The target was a pyridoxamine 5'-phosphate oxidase-like protein from Actinomycetes. Its site was a stretch of beta strands with exposed hydrophobic side chains, bordered by charged residues and a proline-rich loop.

Here is the target's sequence: MSVKVDLDQLADALADFAFAYLITVGDDFRAHTVAVDPVLTDGVIGVGTAGRHTRTNLVGHPAVTVIWPPREPGGYSLIVDGTGELAGDEVRVVPSRAVLHRKAAPESPAASSGHLHDCVPIEES

We started from this helical minibinder of 67 residues: SSGDDDDVEALLEKLKEHLKDWPDEEQKQQLEIGGEALVARLKEDGASPEQIEAVKSKFEKKIAEIS

In silico complex, binder last:
């Protein structure tokens, strides 16, 4: 189940998350993943200092994905795609799209014939 | 594992540590989501079907080890 997150609402969505993974791809089309502690400032995601592999990937392939797993079981993952930018060793991500995503729980629609607001997905806002 | 496993194995290890106390079904779901995100990134960057399948197979193997 996926819900689009408007980029101007990204700060509110991030309040429910802690750490993330930055996914980059190299010229050999191999993915590289690092754990990051992102900070959103003025619509741009700072992901901190990057190692050589990540920096090399960003030179040739600036498109990146950042994924925050949920803090607890049953929660949503936040998935952001964007453009990675380097300032020396520091990386920031300019987001282009964001979604909240989870696998559907089998018992979530059990009351579809009963109490509608008990079965309503988290993102019905 | 070999040098080509570092990228996928790094994601798998971070997910495994984060998820270690979760129910098995929830761990599987998060590995599926992580694998799908990695595959989507590879597809958007133009990875070959063979490179994509190799990544999928690593995640499928890890997911099977949970059950």
């Amino acid at each position: 189940m996926s819900v689009k997150v408007d980029l101007d609402q990204l700060a509110d969505a991030l309040a429910d998350f802690a750490f993330a993974y930055l996914i980059t791809v190299g010229d050999d089309f191999r993915a590289h993943t690092v754990a990051v502690d992102p900070v959103l400032t003025d619509g741009v995601i700072g992901v901190g200092t990057a190692g050589r592999h990540t920096r090399t990937n960003l030179v040739g392939h600036p498109a990146v994905t950042v994924i925050w797993p949920p803090r607890e079981p049953g929660g949503y993952s936040l998935i952001v795609d964007g453009t990675g930018e380097l300032a020396g060793d520091e990386v920031r991500v300019v987001p282009s799209r964001a979604v909240l995503h989870r696998k559907a729980a089998p018992e979530s629609p059990a009351a579809s014939s009963g109490h509608l607001h008990d079965c309503v997905p988290i993102e019905e806002s | 594992s070999s040098g080509d496993d570092d990228d996928v194995e790094a994601l798998l290890e971070k997910l495994k540590e984060h998820l270690k106390d979760w129910p098995d079904e929830e761990q599987k779901q998060q590995l599926e989501i992580g694998g799908e995100a990695l595959v989507a990134r590879l597809k958007e960057d133009g990875a070959s079907p063979e490179q994509i399948e190799a990544v999928k197979s690593k995640f499928e193997k890890k997911i099977a080890e949970i059950s």

Nothing was measured at the bench, so every structure and every effect on binding is a model's prediction. A script chose the substitutions, always applying them to the best design so far. Throughout, the substituted residues are the binder's, and the partners they touch are the target's.

The first design changed Glu26 to His and Arg41 to Lys, both in the second helix. Glu26 had touched Pro73 and Gly74. Arg41 had lain across Ile23, Val25 and Ala63, hydrogen-bonded to Val64 and Thr65, and paired with Asp81. Compared with the start, this binder showed a loss of predicted affinity. His26 kept the old contacts, but Lys41 lost Ile23, Thr65 and Asp81, and its backbone hydrogen bond moved to Ala63. Lysine's single amino group probably could not reproduce that network.

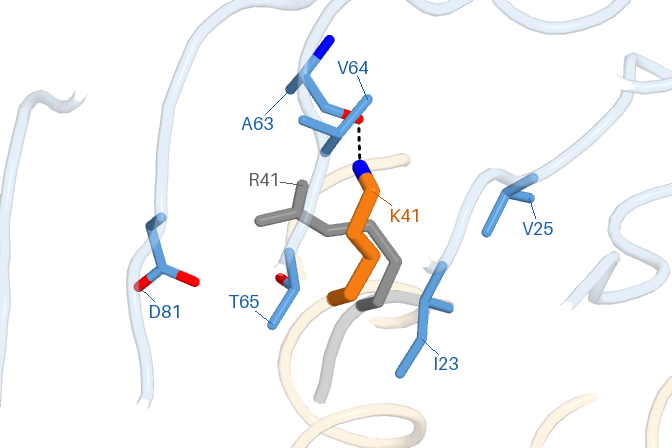
Arg41 to Lys near target Ile23, Val64, Thr65 and Asp81, with the old side chain gray, the new one orange and target residues blue. Dashes in these pictures mark polar contacts in a single prediction; the text follows the consensus of the predictions, so the two can differ.

Next came Glu26 to Gln, Gly46 to Leu and Gln51 to Met. Glu26 had met Pro73 and Gly74, loop residue Gly46 had grazed Phe29, and Gln51, in the third helix, had hydrogen-bonded to the Asp28 backbone. The predicted effect on binding was unfavorable. Gln26 kept its contacts, Leu46 gained none, and Met51 traded the hydrogen bond for packing against Phe29. The added hydrophobic surface may have found too little to cover.

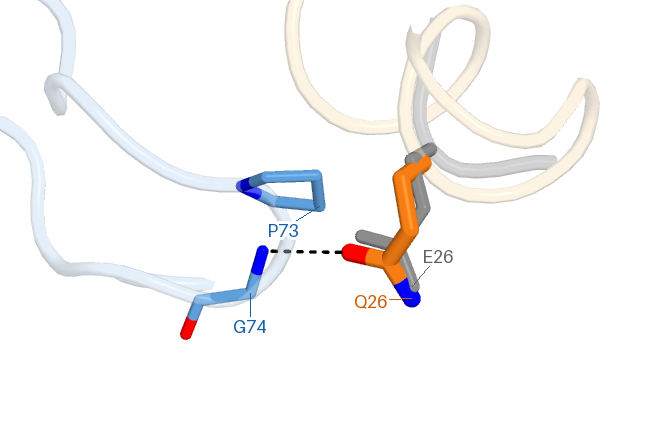
Glu26 to Gln beside target Pro73 and Gly74.

The third design changed Asp7 to His, Trp22 to Lys and Leu38 to Met. In the first helix, Asp7 had hydrogen-bonded to His32. Loop residue Trp22 had covered Pro70 through Pro73, and Leu38 had rested on Ile23 and Ala31. This variant was expected to bind far more weakly than the start. It could not be placed reliably, so its contacts were unknown. Aromatic rings stack well on prolines, making the lost tryptophan one suspect.

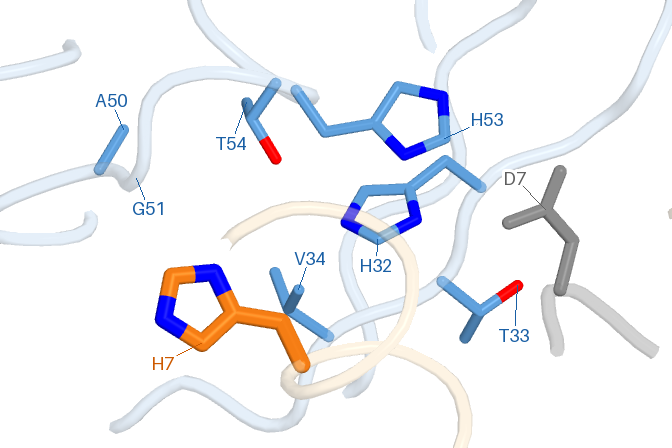
Asp7 to His, overlaid on the earlier pose, near target His32, Thr33 and His53.

Then came Asp7 to Asn, Glu32 to Gln and Asp45 to Leu. Asp7 had held His32, Glu32 had brushed Lys103, and Asp45 had touched Val25 and hydrogen-bonded to His61. Benchmarked against the start, the variant ranked lower for predicted binding. Leu45 lay against Val25, Phe29 and His61, but Asn7 moved to Ala31 and Gln32 had no lasting partner. The binder's His18 also lost its hydrogen bond to Pro70. The polar losses perhaps outweighed the new packing.

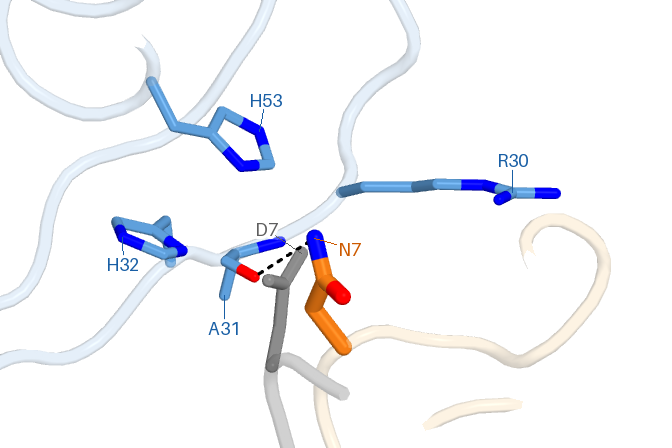
Asp7 to Asn beside target Arg30, Ala31, His32 and His53.

The fifth design changed Gln29 to Trp, Leu38 to Met and Asp45 to Phe, all along the second helix. Gln29 had touched Lys103, Leu38 had met Ile23 and Ala31, and Asp45 had met Val25 and His61. This mutant was predicted to bind about as well as the start, which was retained. Trp29 added His101 and Arg102, Met38 added Thr33, and Phe45 leaned on Val25 and His61. The first helix lost some contact with target Tyr21, so gains and losses may have cancelled.

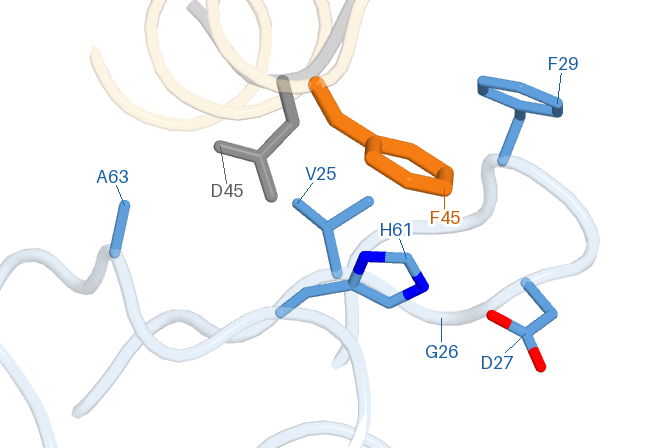
Asp45 to Phe near target Val25, Phe29 and His61.

The next substitutions were Asp7 to Arg, His18 to Glu and Pro23 to Leu. Asp7 had engaged His32, and Pro23 had touched Pro73. His18 had sat against Phe19 and Pro69 while hydrogen-bonding to the Pro70 backbone. Compared with the start, this binder showed a large loss of predicted affinity. No dependable pose emerged. A carboxylate beside hydrophobic rings could be costly, although either other substitution might have contributed.

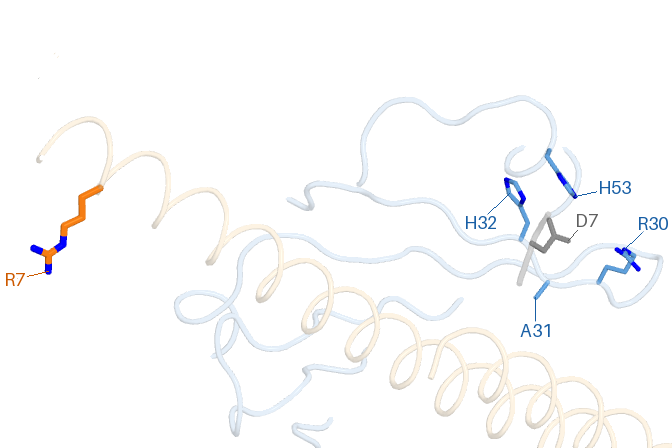
Asp7 to Arg, overlaid on the earlier pose, near target Arg30, His32 and His53.

The seventh design changed Asp5 to Arg, Trp22 to Lys and Gln51 to Lys. Asp5 had skimmed Arg30, Trp22 had covered the proline-rich loop, and Gln51 had bonded to Asp28. The computed effect on binding was strongly unfavorable. The binder's position was uncertain, but losing the tryptophan ring again seemed a plausible cause, as did adding positive charge near target Arg30.

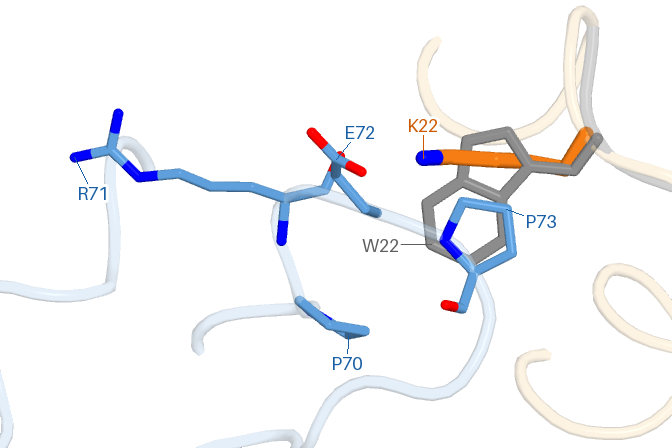
Trp22 to Lys, overlaid on the earlier pose, beside target Pro70 through Pro73.

After that came Asp4 to Val, Trp22 to Val and Glu44 to Lys. Asp4 had touched Arg30, Trp22 had lain along the same loop, and Glu44 had paired with Arg97 while sitting near Asp81. The variant was expected to bind much more weakly than the start. There was no trustworthy pose to inspect. Valine is hydrophobic but may be too small to replace tryptophan, though its effect was not isolated.

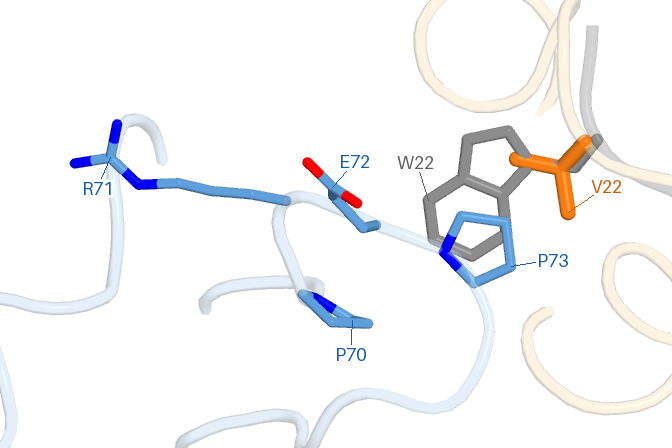
Trp22 to Val, overlaid on the earlier pose, beside target Pro70 through Pro73.

The ninth design changed Glu44 to Asp and Asp45 to Pro, late in the second helix. Glu44 had reached Arg97, and Asp45 had contacted Val25 and His61. Benchmarked against the start, it ranked far lower for predicted binding. The model settled on no clear arrangement. Proline lacks a backbone amide hydrogen and may have disturbed the helix, while the shorter aspartate may have reached Arg97 poorly.

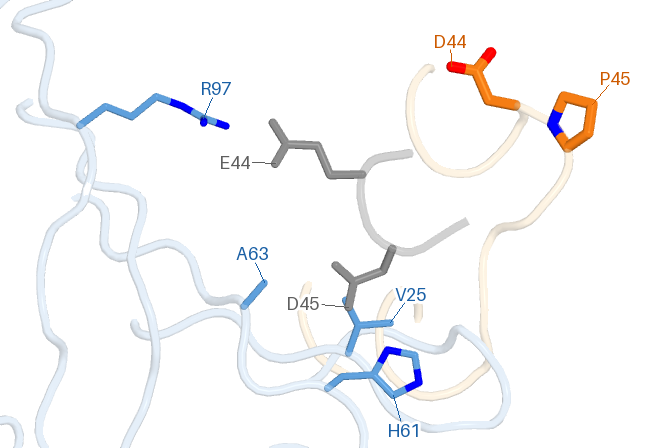
Glu44 to Asp and Asp45 to Pro, overlaid on the earlier pose, near target Val25, His61 and Arg97.

Next were Gln30 to Pro, Glu44 to Arg and Gln51 to Asn. Gln30 had touched Pro70 and hydrogen-bonded to Ser77, Glu44 had sat by Asp81 and Arg97, and Gln51 had bonded to Asp28. This mutant was predicted to bind more avidly than the start, and it became the best design so far, with all three substitutions carried forward. Pro30 kept only Pro70, and Asn51 made glancing contacts. Arg44 formed a salt bridge with Asp81 while lying near the like-charged Arg97. That exchange of partners may have helped, as may new hydrogen bonds from binder Asp7 to target Thr33 and binder Gln29 to target Lys103.

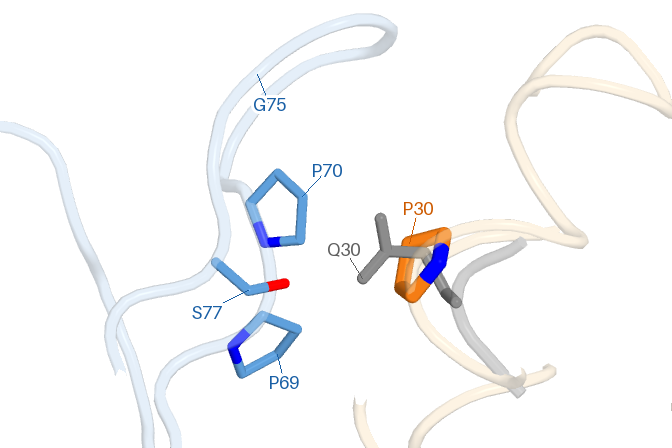
Gln30 to Pro near target Pro69, Pro70, Gly75 and Ser77.

On that background came Trp22 to His, Leu38 to Ile and Asp45 to Leu. Trp22 had spanned Pro70 through Pro73, Leu38 had touched Ile23, Ala31 and Thr33, and Asp45 had touched Val25. Compared with the best design so far, this binder showed a loss of predicted affinity. The pose shifted. His22 hydrogen-bonded to Glu72 and touched Pro73, while Ile38 kept only Ile23. Leu45 gained hydrophobic contacts, but apparently too few to offset the thinner packing elsewhere.

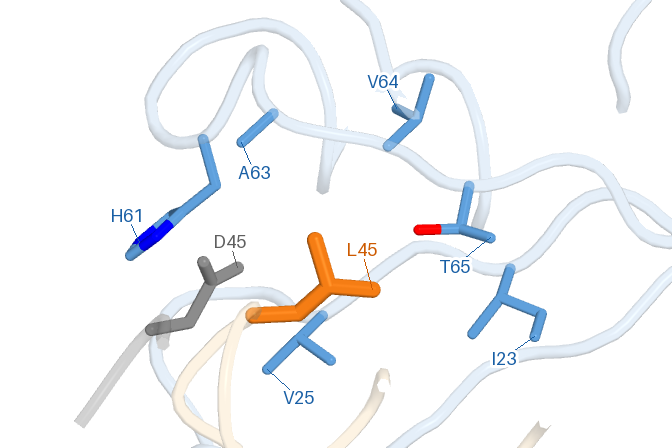
Asp45 to Leu near target Ile23, Val25, Ala63 and Val64.

The twelfth design changed Gln29 to Ala and Glu36 to Tyr. Both had held Lys103, Gln29 through packing and a backbone hydrogen bond, and Glu36 through a salt bridge. The predicted effect on binding was strongly unfavorable. No pose was secure enough to interpret, but removing both partners of that lysine may have released this edge of the interface.

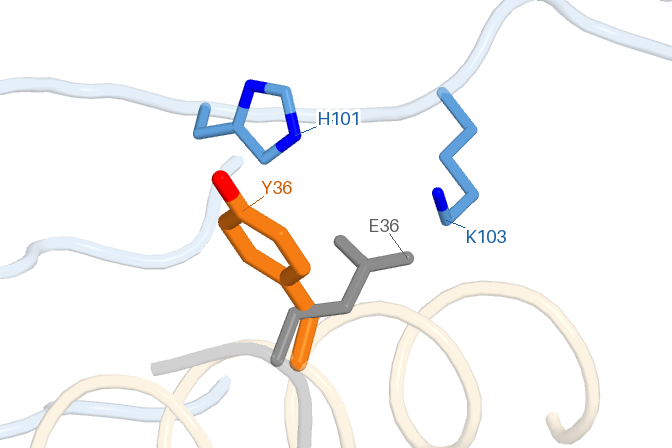
Glu36 to Tyr, overlaid on the earlier pose, beside target His101 and Lys103.

Then came Leu11 to Phe, Arg41 to Glu and Asn51 to Gly. Leu11 had rested on Tyr21 and Thr33, Arg41 had held its network on the strands, and Asn51 had grazed Asp28 through Arg30. The variant was expected to bind roughly on par with the best design so far, and was not kept. Phe11 added Ile23 and Ile67, Gly51 had no stable partner, and binder Asp7 exchanged His32 and Thr33 for Arg30 and Ala31. Glu41 lost Asp81 but still touched Ile23 and hydrogen-bonded to Val64 and Thr65. Those contacts may matter more than charge, unless Phe11 masked a cost.

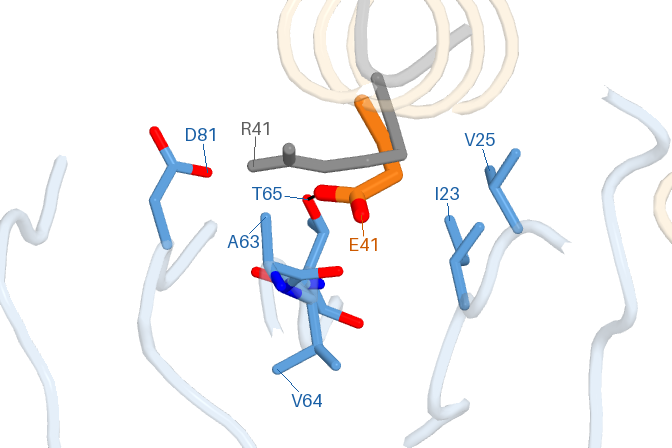
Arg41 to Glu near target Ile23, Val64, Thr65 and Asp81.

The fourteenth design changed Asp5 to Ser, Gln29 to Phe and Asn51 to Thr. Asp5 had lacked a steady partner, Gln29 had bonded to the Lys103 backbone, and Asn51 had only skimmed the target. This mutant was predicted to bind far less avidly than the best design so far. Its placement was unresolved, leaving the cause unclear. Phenylalanine cannot supply glutamine's hydrogen bond, although tryptophan had been tolerated there before that bond appeared.

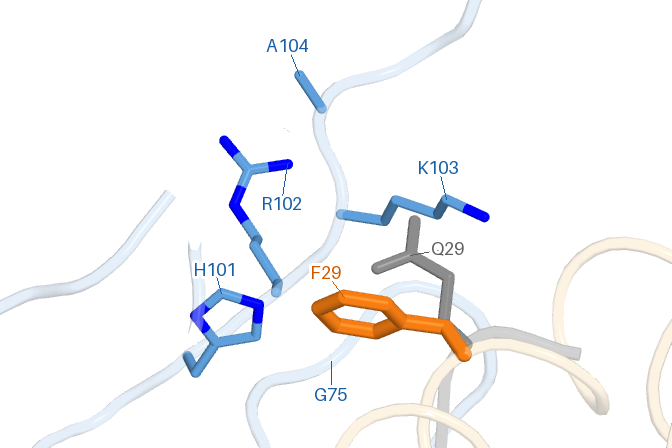
Gln29 to Phe near target His101, Arg102 and Lys103.

Next came Asp7 to Thr and Ile33 to Gln. Asp7 had hydrogen-bonded to His32 and Thr33, while the binder's Ile33 had nestled against Ser77 and His101 through Lys103. Benchmarked against the best design so far, the variant ranked lower for predicted binding. Thr7 lost the hydrogen bond to His32. Gln33 gained bonds to Ser77 and the His101 backbone but lost Arg102 and Lys103. Those bonds perhaps did not repay the cost of burying a flexible amide.

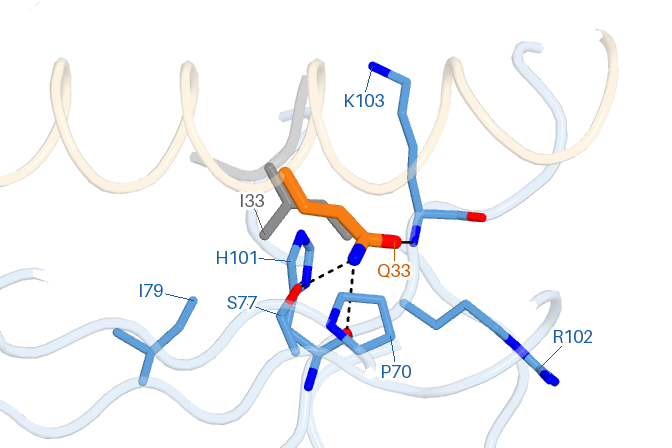
Ile33 to Gln near target Ser77, Ile79 and His101.

The sixteenth design changed Leu11 to Met and Ile33 to Thr. Leu11 had touched the target's Tyr21 and Thr33, and Ile33 had met Ser77 and His101 through Lys103. Compared with the best design so far, this binder showed a gain in predicted affinity, and both substitutions were kept. Met11 preserved the old contacts, while the new threonine sat against Ser77, Ile79 and His101. Binder Glu26 gained a salt bridge to Arg102, and Glu36 lost its bridge to Lys103. A smaller branched side chain may have let the helix settle better, but neither substitution was tried alone.

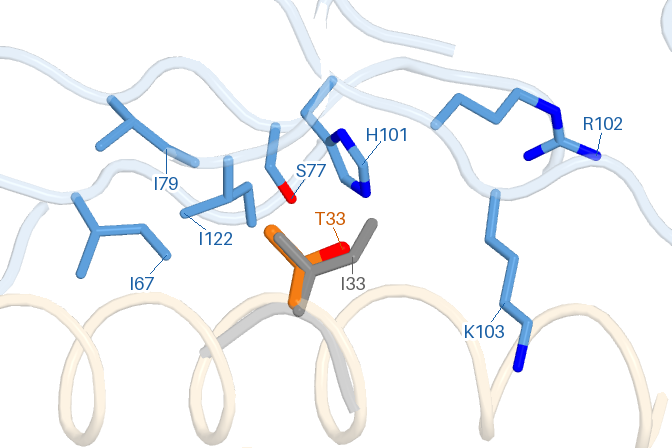
Ile33 to Thr near target Ser77, Ile79, His101 and Arg102.

That design was the best overall and ranked far above the start for predicted binding. It carried Leu11 to Met, Gln30 to Pro, Ile33 to Thr, Glu44 to Arg and Gln51 to Asn.

Here is its sequence: SSGDDDDVEAMLEKLKEHLKDWPDEEQKQPLETGGEALVARLKRDGASPENIEAVKSKFEKKIAEIS

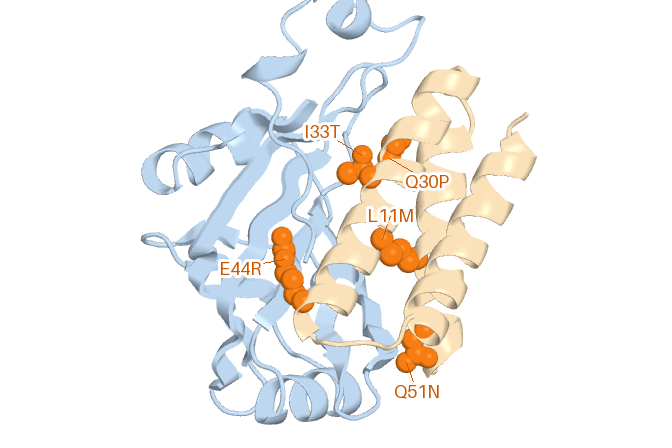
The final complex, with the target pale blue, the binder pale orange and side chains that differ from the start as orange spheres.

So what did this target want? On the strands, the predictions favored hydrophobic side chains at binder positions 11 and 38, covering target Tyr21, Ile23, Ala31 and Thr33. They favored a residue at 41 able to hydrogen-bond to Val64 and Thr65, with arginine at 44 facing Asp81. Against the proline-rich loop, they favored binder His18, Pro30 and a large aromatic ring at 22. Toward target His101 through Lys103, they favored a compact residue at 33, a hydrogen-bonding glutamine at 29 and nearby acidic side chains.

The predictions argued against replacing binder Trp22 or Asp7, stripping target Lys103 of its partners, or placing lysine at 41, glutamine at 33 or proline at 45. Because every design combined substitutions, each of these preferences remained an inference.